Student: The target is a peptidase inhibitor family I36 protein from Streptomyces sp. DSM 40971.

Target sequence: MNVLRNRKAATSALAALALAAAGALAGASPAAAASFENCDYGRVCLYPDSDGNGYPLQLGQCGWTHLTGWENTISSVKTHGNAVTLHDAWGDTVGHVGAWTQTNLSWAENDRAWSAYVHCP

Starting binder: QSEDEFAAAMKAFRDWFEKNILANKGLSSAEIIELFEEWFLSSAPDYVDEELYEQMYSVILKYIA

A model of the two together, with the target as the first chain:
């Protein structure tokens, strides 16, 4: 018997293309990939690549979240609020990232997380 | 769930897994899943929620992959 799936919803941004922007240079330039983007205020963001690269998994819930589909992929973290502790498949601590922090996981922490604990006040 | 409850649940799961799955190399993937479900319903700590169940189940799925 399978227990209910993790119901955390992914939010996708819709992009609209406007052909009428011919001649406007400011809006036409593709933004350089900026590190630690796409992390809403108050969220913990777990990135698949170092230096906050790649589209992140955003965690808005306090306490435990199993990182469904993201196991063994997390390389960097942004805490846009609360601190987070990362845990491996067996629940052992991988690493801790304090509140309001952007950092790479160390060599010993990289690509090991299976779950995260968000520390809400 | 508290961090202590999480740690206790994962310890119980790991102890069961080592004793019943790792110690028995002749199990099929279907048998492993069935044994896990039976253990979960009969013996897993009562406070285990959906998130902890999914963690445990993902370990099972990775093992049988």
């Amino acid at each position: 018997m399978n227990v209910l799936r993790n119901r955390k919803a992914a939010t996708s941004a819709l992009a609209a293309l406007a052909l009428a922007a011919a001649g406007a240079l400011a809006g036409a330039s593709p933004a350089a990939a900026a590190s630690f983007e796409n992390c809403d205020y108050g969220r913990v963001c777990l990135y698949p690549d170092s230096d906050g690269n790649g589209y992140p998994l955003q965690l808005g819930q306090c306490g435990w979240t199993h990182l469904t589909g993201w196991e063994n992929t997390i390389s960097s973290v942004k805490t846009h609020g609360n601190a987070v502790t990362l845990h491996d498949a067996w629940g052992d601590t991988v690493g801790h990232v304090g509140a309001w922090t952007q950092t790479n996981l160390s060599w010993a922490e990289n690509d090991r997380a299976w779950s995260a604990y968000v520390h809400c006040p | 769930q508290s961090e202590d409850e999480f740690a206790a649940a994962m310890k119980a799961f790991r102890d069961w897994f080592e004793k019943n799955i790792l110690a028995n190399k002749g199990l099929s993937s279907a048998e492993i899943i069935e044994l896990f479900e039976e253990w979960f319903l009969s013996s897993a700590p009562d406070y285990v929620d959906e998130e902890l169940y999914e963690q445990m189940y993902s370990v099972i799925l990775k093992y049988i992959a």

Tutor: Every structure and binding effect here is a model's prediction, not an experimental finding.

Student: Label the binder edit E51->S as a predicted gain, loss or neutral.

Tutor: Neutral. It shortens an acidic side chain in the binder's third helix, but neither version settles reliably on the target, so there are no contacts to compare. The starting design remains the running best.

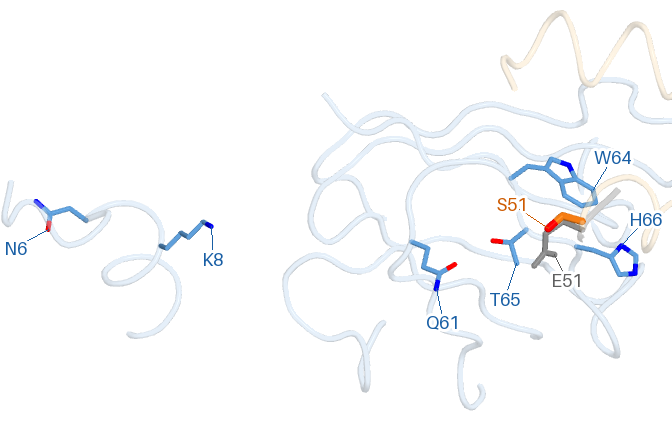
E51->S with target W64, T65 and H66, showing the old side chain in gray, the new in orange and target residues in blue. These views use one predicted model apiece and draw its polar contacts as dashes; the text goes by what most predictions agree on, which may be fewer bonds.

Student: Suppose E54->Q were introduced. What would happen to binding?

Tutor: Probably little change at all. Removing this charge from the third helix leaves the binder's predicted placement just as uncertain, and the edit is dropped.

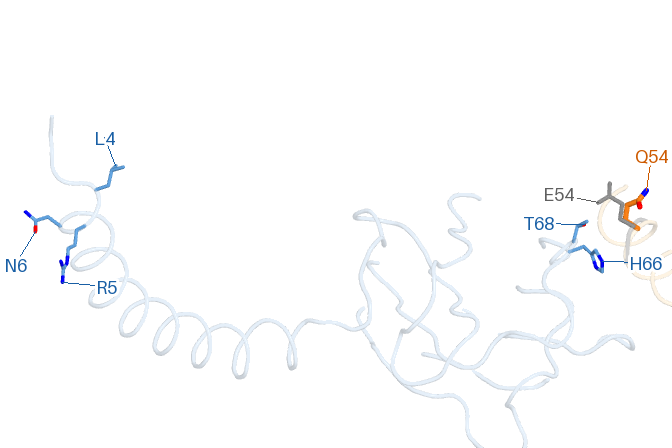
E54->Q with target R5, H66 and T68.

Student: Does A7->V make this a weaker binder?

Tutor: Not weaker; stronger, the model predicts. The binder now takes up a definite position, with V7, in its first helix, grazing target H87 and G91. The extra nonpolar bulk may help seat that helix, though so light a touch hardly explains the gain. This becomes the running best.

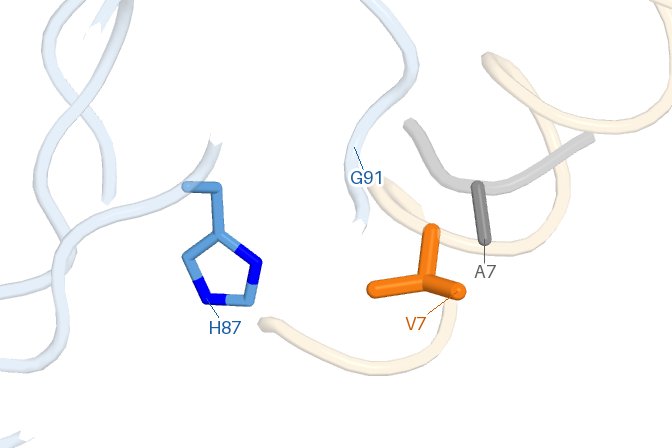
A7->V with target H87 and G91.

Student: Verdict on E3->A?

Tutor: Detrimental, by prediction. In the running best, E3 of the first helix lies against target W64, H87 and Y117 and hydrogen-bonds to H87. Alanine has neither the reach nor the polar tip for that, and the binder's placement becomes uncertain again. E3 stays.

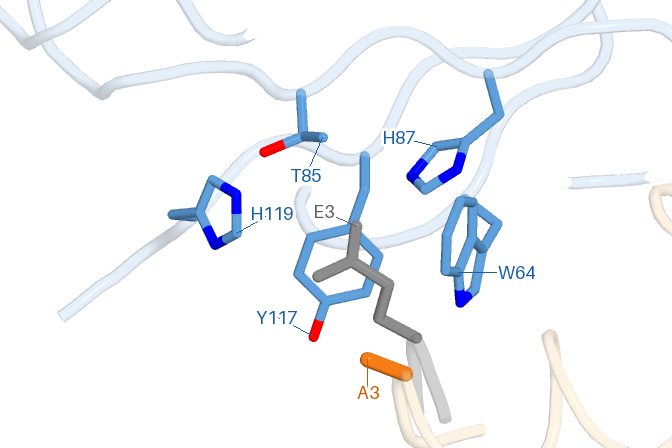
E3->A with target W64, H87 and Y117.

Student: True or false: Q55->E would outperform the running best.

Tutor: False, it is predicted to underperform badly. Q55, in the third helix, rests on target H66 and W114 and hydrogen-bonds to H66, S115 and the backbone of D88 and A89. Glutamate has nearly the same shape, yet yields no dependable complex. The likely trouble is that it cannot donate hydrogen bonds and brings negative charge near target D88.

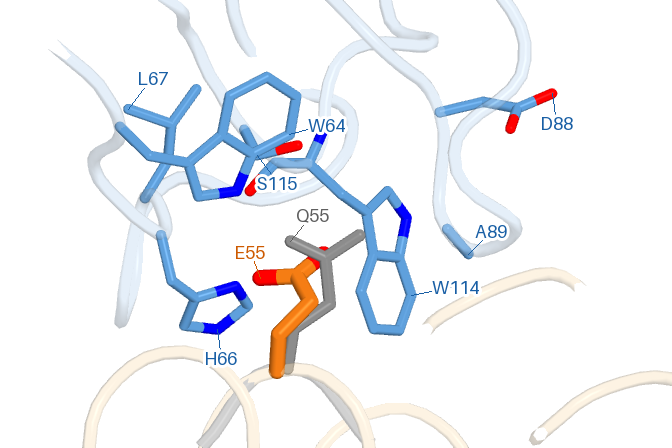
Q55->E laid onto the earlier pose, with target H66, D88, A89, W114 and S115.

Student: Is E3->R a gain, a loss or neutral?

Tutor: A predicted loss. Arginine is long, but reverses the charge and offers donors where glutamate offered acceptors. That plausibly suits target H87 poorly, and the model can no longer place the binder with confidence.

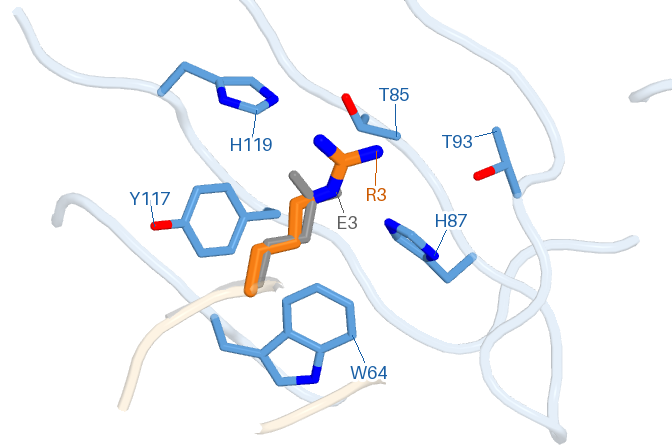
E3->R laid onto the earlier pose, with target W64, H87 and Y117.

Student: What would happen with E3->I?

Tutor: Binding would probably weaken. Isoleucine might seem suited to the target's aromatic W64 and Y117, but it cannot replace the hydrogen bond to H87, and no reliable arrangement emerges. Nonpolar bulk alone appears insufficient.

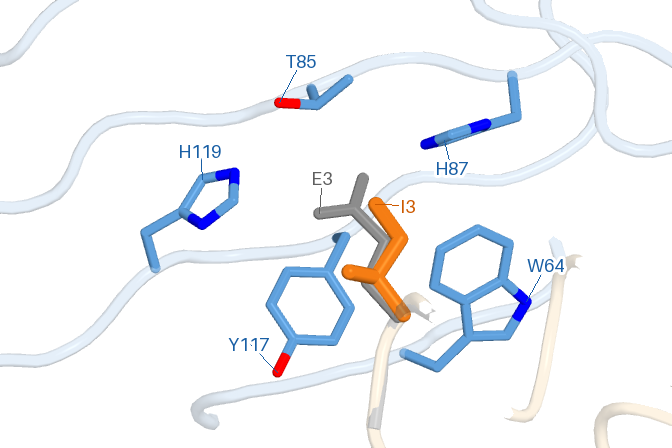
E3->I laid onto the earlier pose, with target W64, H87 and Y117.

Student: I wonder whether Q1->M weakens binding.

Tutor: No, it is predicted to bind much more strongly. Q1, at the binder's N-terminal tip, only brushes target W64 and Y117, whereas M1 settles against W64. A flexible, nonpolar side chain is a natural partner for a tryptophan ring, which may explain the gain. Meanwhile, binder E51 comes to rest on target H66, and Q55 gives up its hydrogen bonds to H66 and S115. The running best now carries M1 and V7.

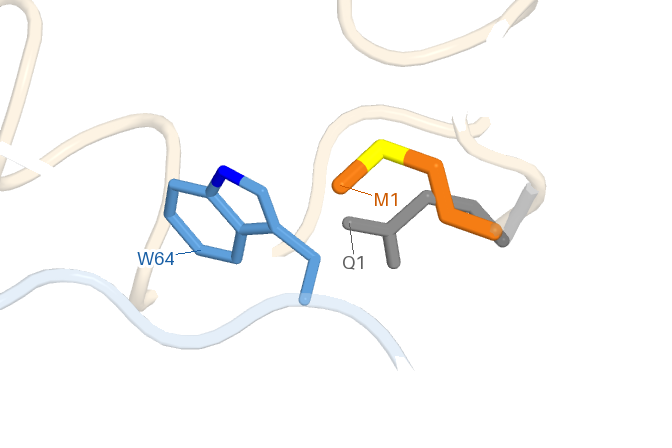
Q1->M with target W64.

Student: Your verdict on R14->D?

Tutor: Severely detrimental in the model. R14, in the first helix, lies along target W90 and forms a salt bridge with D92. Aspartate is too short to cover the ring in the same way and would probably repel D92. The binder loses its well-defined position.

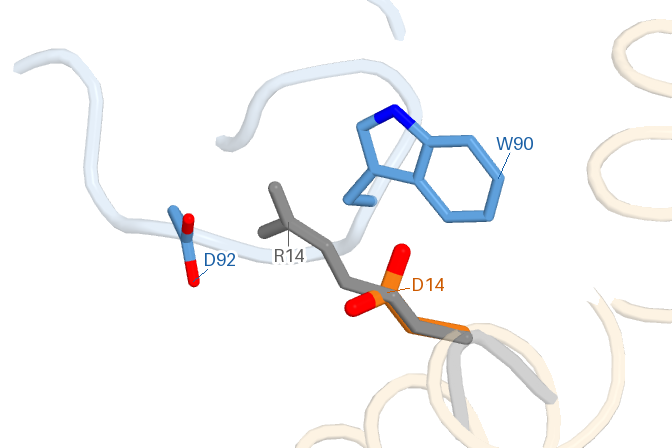
R14->D laid onto the earlier pose, with target W90 and D92.

Student: True or false: E3->H would beat the running best.

Tutor: False, it is expected to fall far behind. H3 keeps the hydrogen bond to target H87 and the contact with H87 and Y117. It even reaches H119, and the backbones of both M1 and H3 bond to Y117. These contacts don't explain the loss, though the missing negative charge might. Extra contacts need not make a better design.

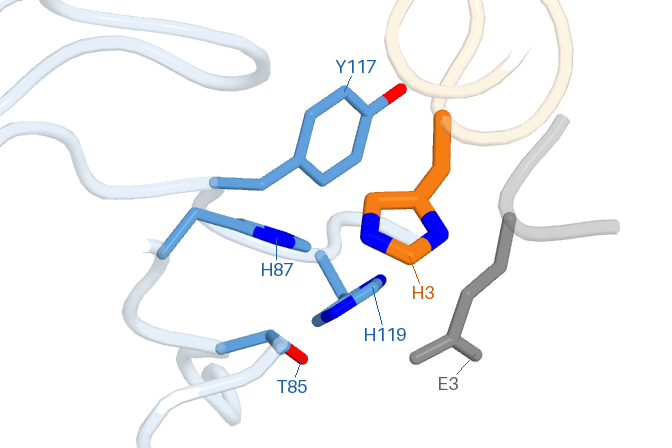
E3->H with target H87, Y117 and H119.

Student: How would you label V59->P?

Tutor: A large predicted loss. V59, in the third helix, nestles against target A89, W90 and W114. Proline keeps A89 and W90 but loses W114, and having no backbone NH, it probably distorts the helix. Consistent with that, binder L52 and Q55 leave target W64 and E51 leaves H66, although Q55 regains its hydrogen bond to H66.

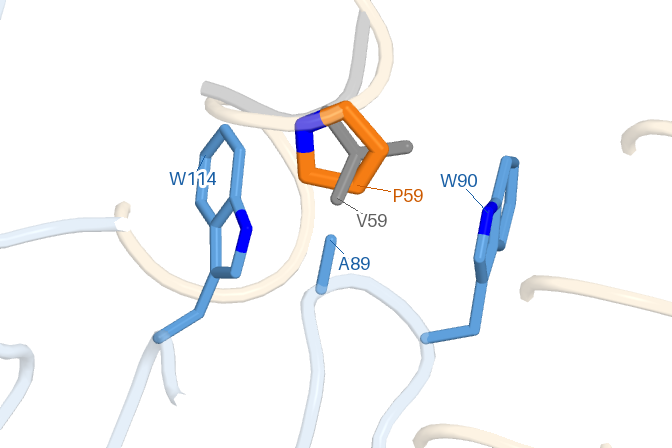
V59->P with target A89, W90 and W114, the old binder laid onto the new pose.

Student: Suppose E3->D went in. What then?

Tutor: Binding would probably weaken. D3 keeps the charge, the hydrogen bond to target H87 and the contact with Y117, but no longer lies snugly against H87. Binder Q55 picks up a hydrogen bond to target H66, evidently not enough to compensate. Glutamate's extra methylene seems to matter.

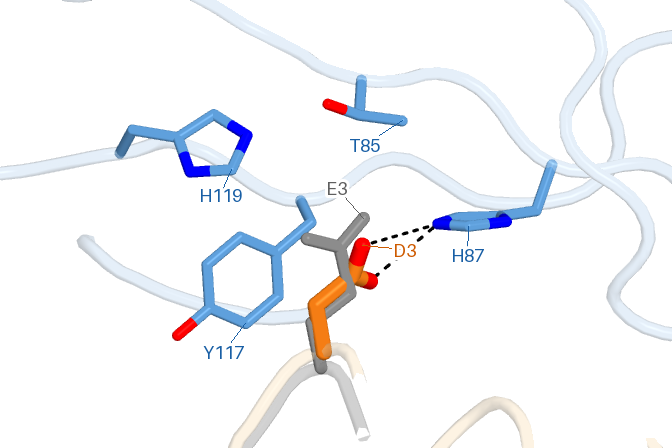
E3->D with target H87 and Y117.

Student: Would L52->M give a weaker binder?

Tutor: Not weaker, just about equivalent in the prediction. Leucine and methionine both lean on target W64 from the third helix, so that ring seems content with either nonpolar partner. The running best keeps L52.

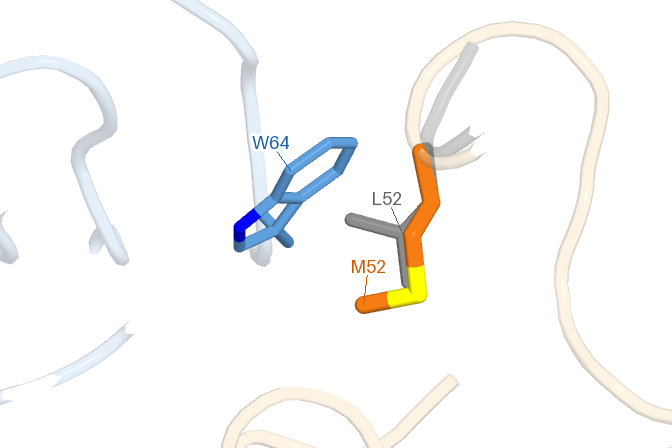
L52->M with target W64, the old binder laid onto the new pose.

Student: Verdict on L52->I?

Tutor: Detrimental, as modelled. I52 still meets target W64, but other contacts shift. Binder E51 loses target H66, Q55 loses W64 and S58 loses W114, while E3 gains W64 and T85 and Q55 bonds to S115. Unlike leucine and methionine, isoleucine branches right beside the backbone, which may nudge the helix into a poorer fit.

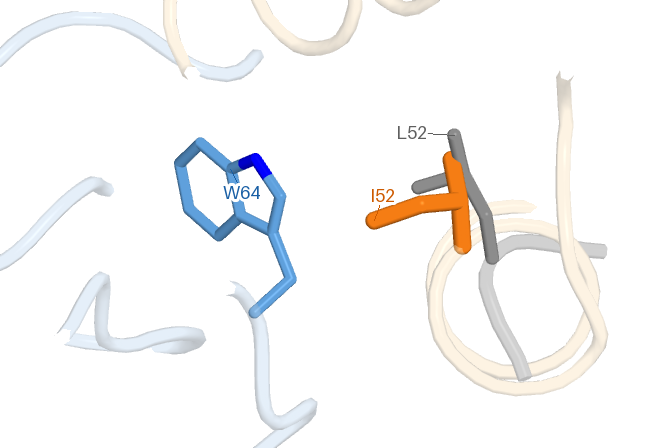
L52->I with target W64.

Student: True or false: S2->R would improve on the running best.

Tutor: False, it is predicted to do worse. Serine and arginine alike only skim target Y117 from the binder's N-terminal loop, so the contacts offer no explanation. Serine often caps the start of a helix, and losing that is one possibility.

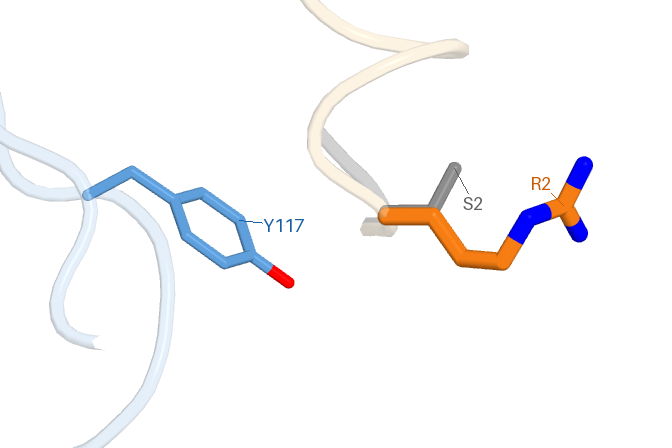
S2->R with target Y117.

Student: Gain, loss or neutral for E3->K?

Tutor: A heavy predicted loss. Glutamate's hydrogen bond to target H87 and its fit against H87 and Y117 give way to an uncertain placement. As with arginine, a positive tip appears to be a poor substitute for the carboxylate.

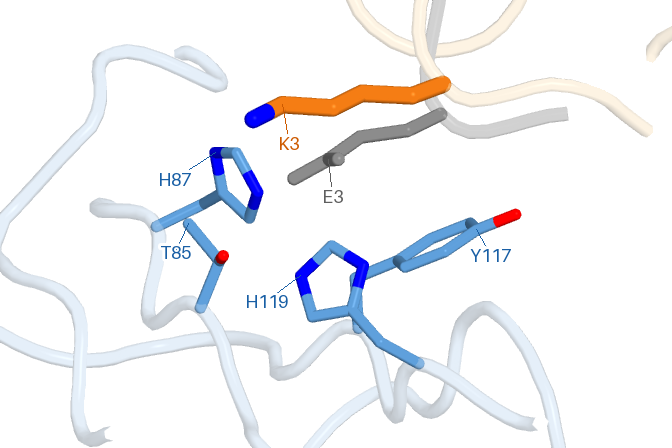
E3->K with target H87 and Y117.

Student: What would E3->V do?

Tutor: Binding would probably weaken sharply. Valine is short and branched, with no polar group for target H87, and the model finds no trustworthy complex. E3 is retained.

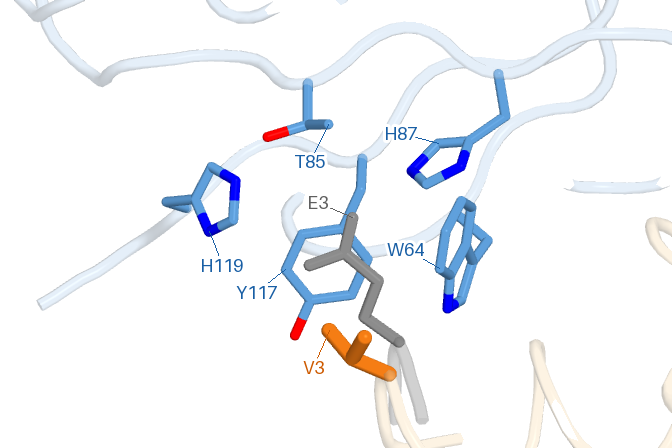
E3->V with target W64, H87 and Y117.

Student: Could you tell me whether Q55->Y makes a weaker binder?

Tutor: Not weaker; far stronger, according to the prediction. Like Q55, Y55 contacts target W64, H66 and W114 and hydrogen-bonds to the backbone of D88 and A89, but it also presses against A89. Its ring probably fills this aromatic site better, while its hydroxyl can still donate a hydrogen bond, as glutamate could not. Binder E3 gains target T85, whereas E51 lets go of H66 and S58 of W114. Y55 joins M1 and V7 in the running best.

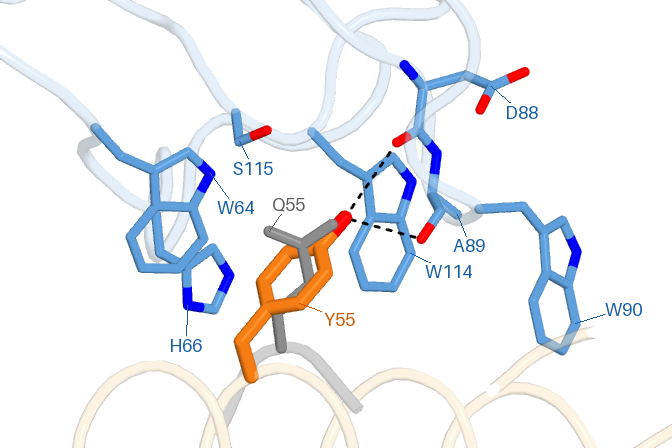
Q55->Y with target W64, H66, D88, A89 and W114.

Student: And the verdict on E3->V with Y55 in place?

Tutor: Strongly detrimental, the model says. The binder holds a definite position this time, and V3 keeps both the contact and the backbone hydrogen bond with target Y117. But it loses glutamate's contacts with T85 and H87, including the H87 hydrogen bond. Y55 apparently cannot make up for those, so E3 stays.

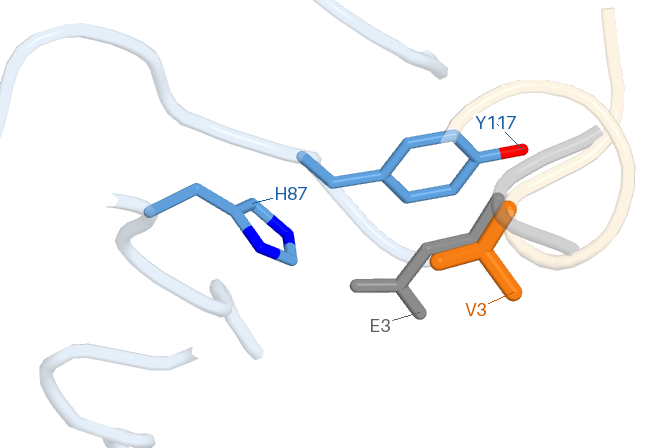
E3->V with target H87 and Y117, the old binder laid onto the new pose.

Student: Which design is best overall?

Tutor: The one carrying Q1->M/A7->V/Q55->Y. It is predicted to bind far better than the start, with a confidently modelled interface.

Final sequence: MSEDEFVAAMKAFRDWFEKNILANKGLSSAEIIELFEEWFLSSAPDYVDEELYEYMYSVILKYIA

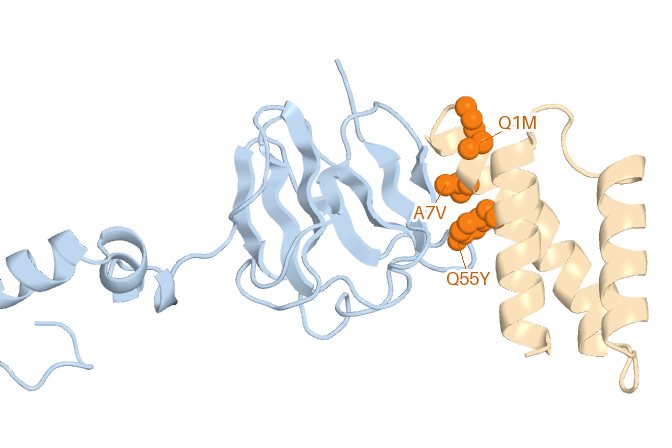
The final complex, with the target pale blue, the binder pale orange and side chains that differ from the start as orange spheres.

Student: What does this target want from a binder?

Tutor: The predictions favor covering its tryptophans, with a few well-placed polar groups alongside. Target W64 is met by binder M1, F6, E51, L52 and Y55; W90 by M10, F13, R14, F17 and V59; and W114 by Y55, V59 and K62. Several of those positions were never edited, so their roles rest on the modelled structure alone.

On the binder, the model prefers methionine to glutamine at 1 and valine to alanine at 7, and accepts leucine or methionine at 52. At 55 it favors tyrosine, an aromatic that can also hydrogen-bond to the target's backbone at D88 and A89. Position 3 does best with glutamate, whose length and acidic tip together seem to suit target H87, and position 14 with arginine, paired with target D92.

The predictions argue against an acid at 14 or 55, proline at 59, isoleucine at 52, arginine at 2, and every replacement tried for E3, even aspartate.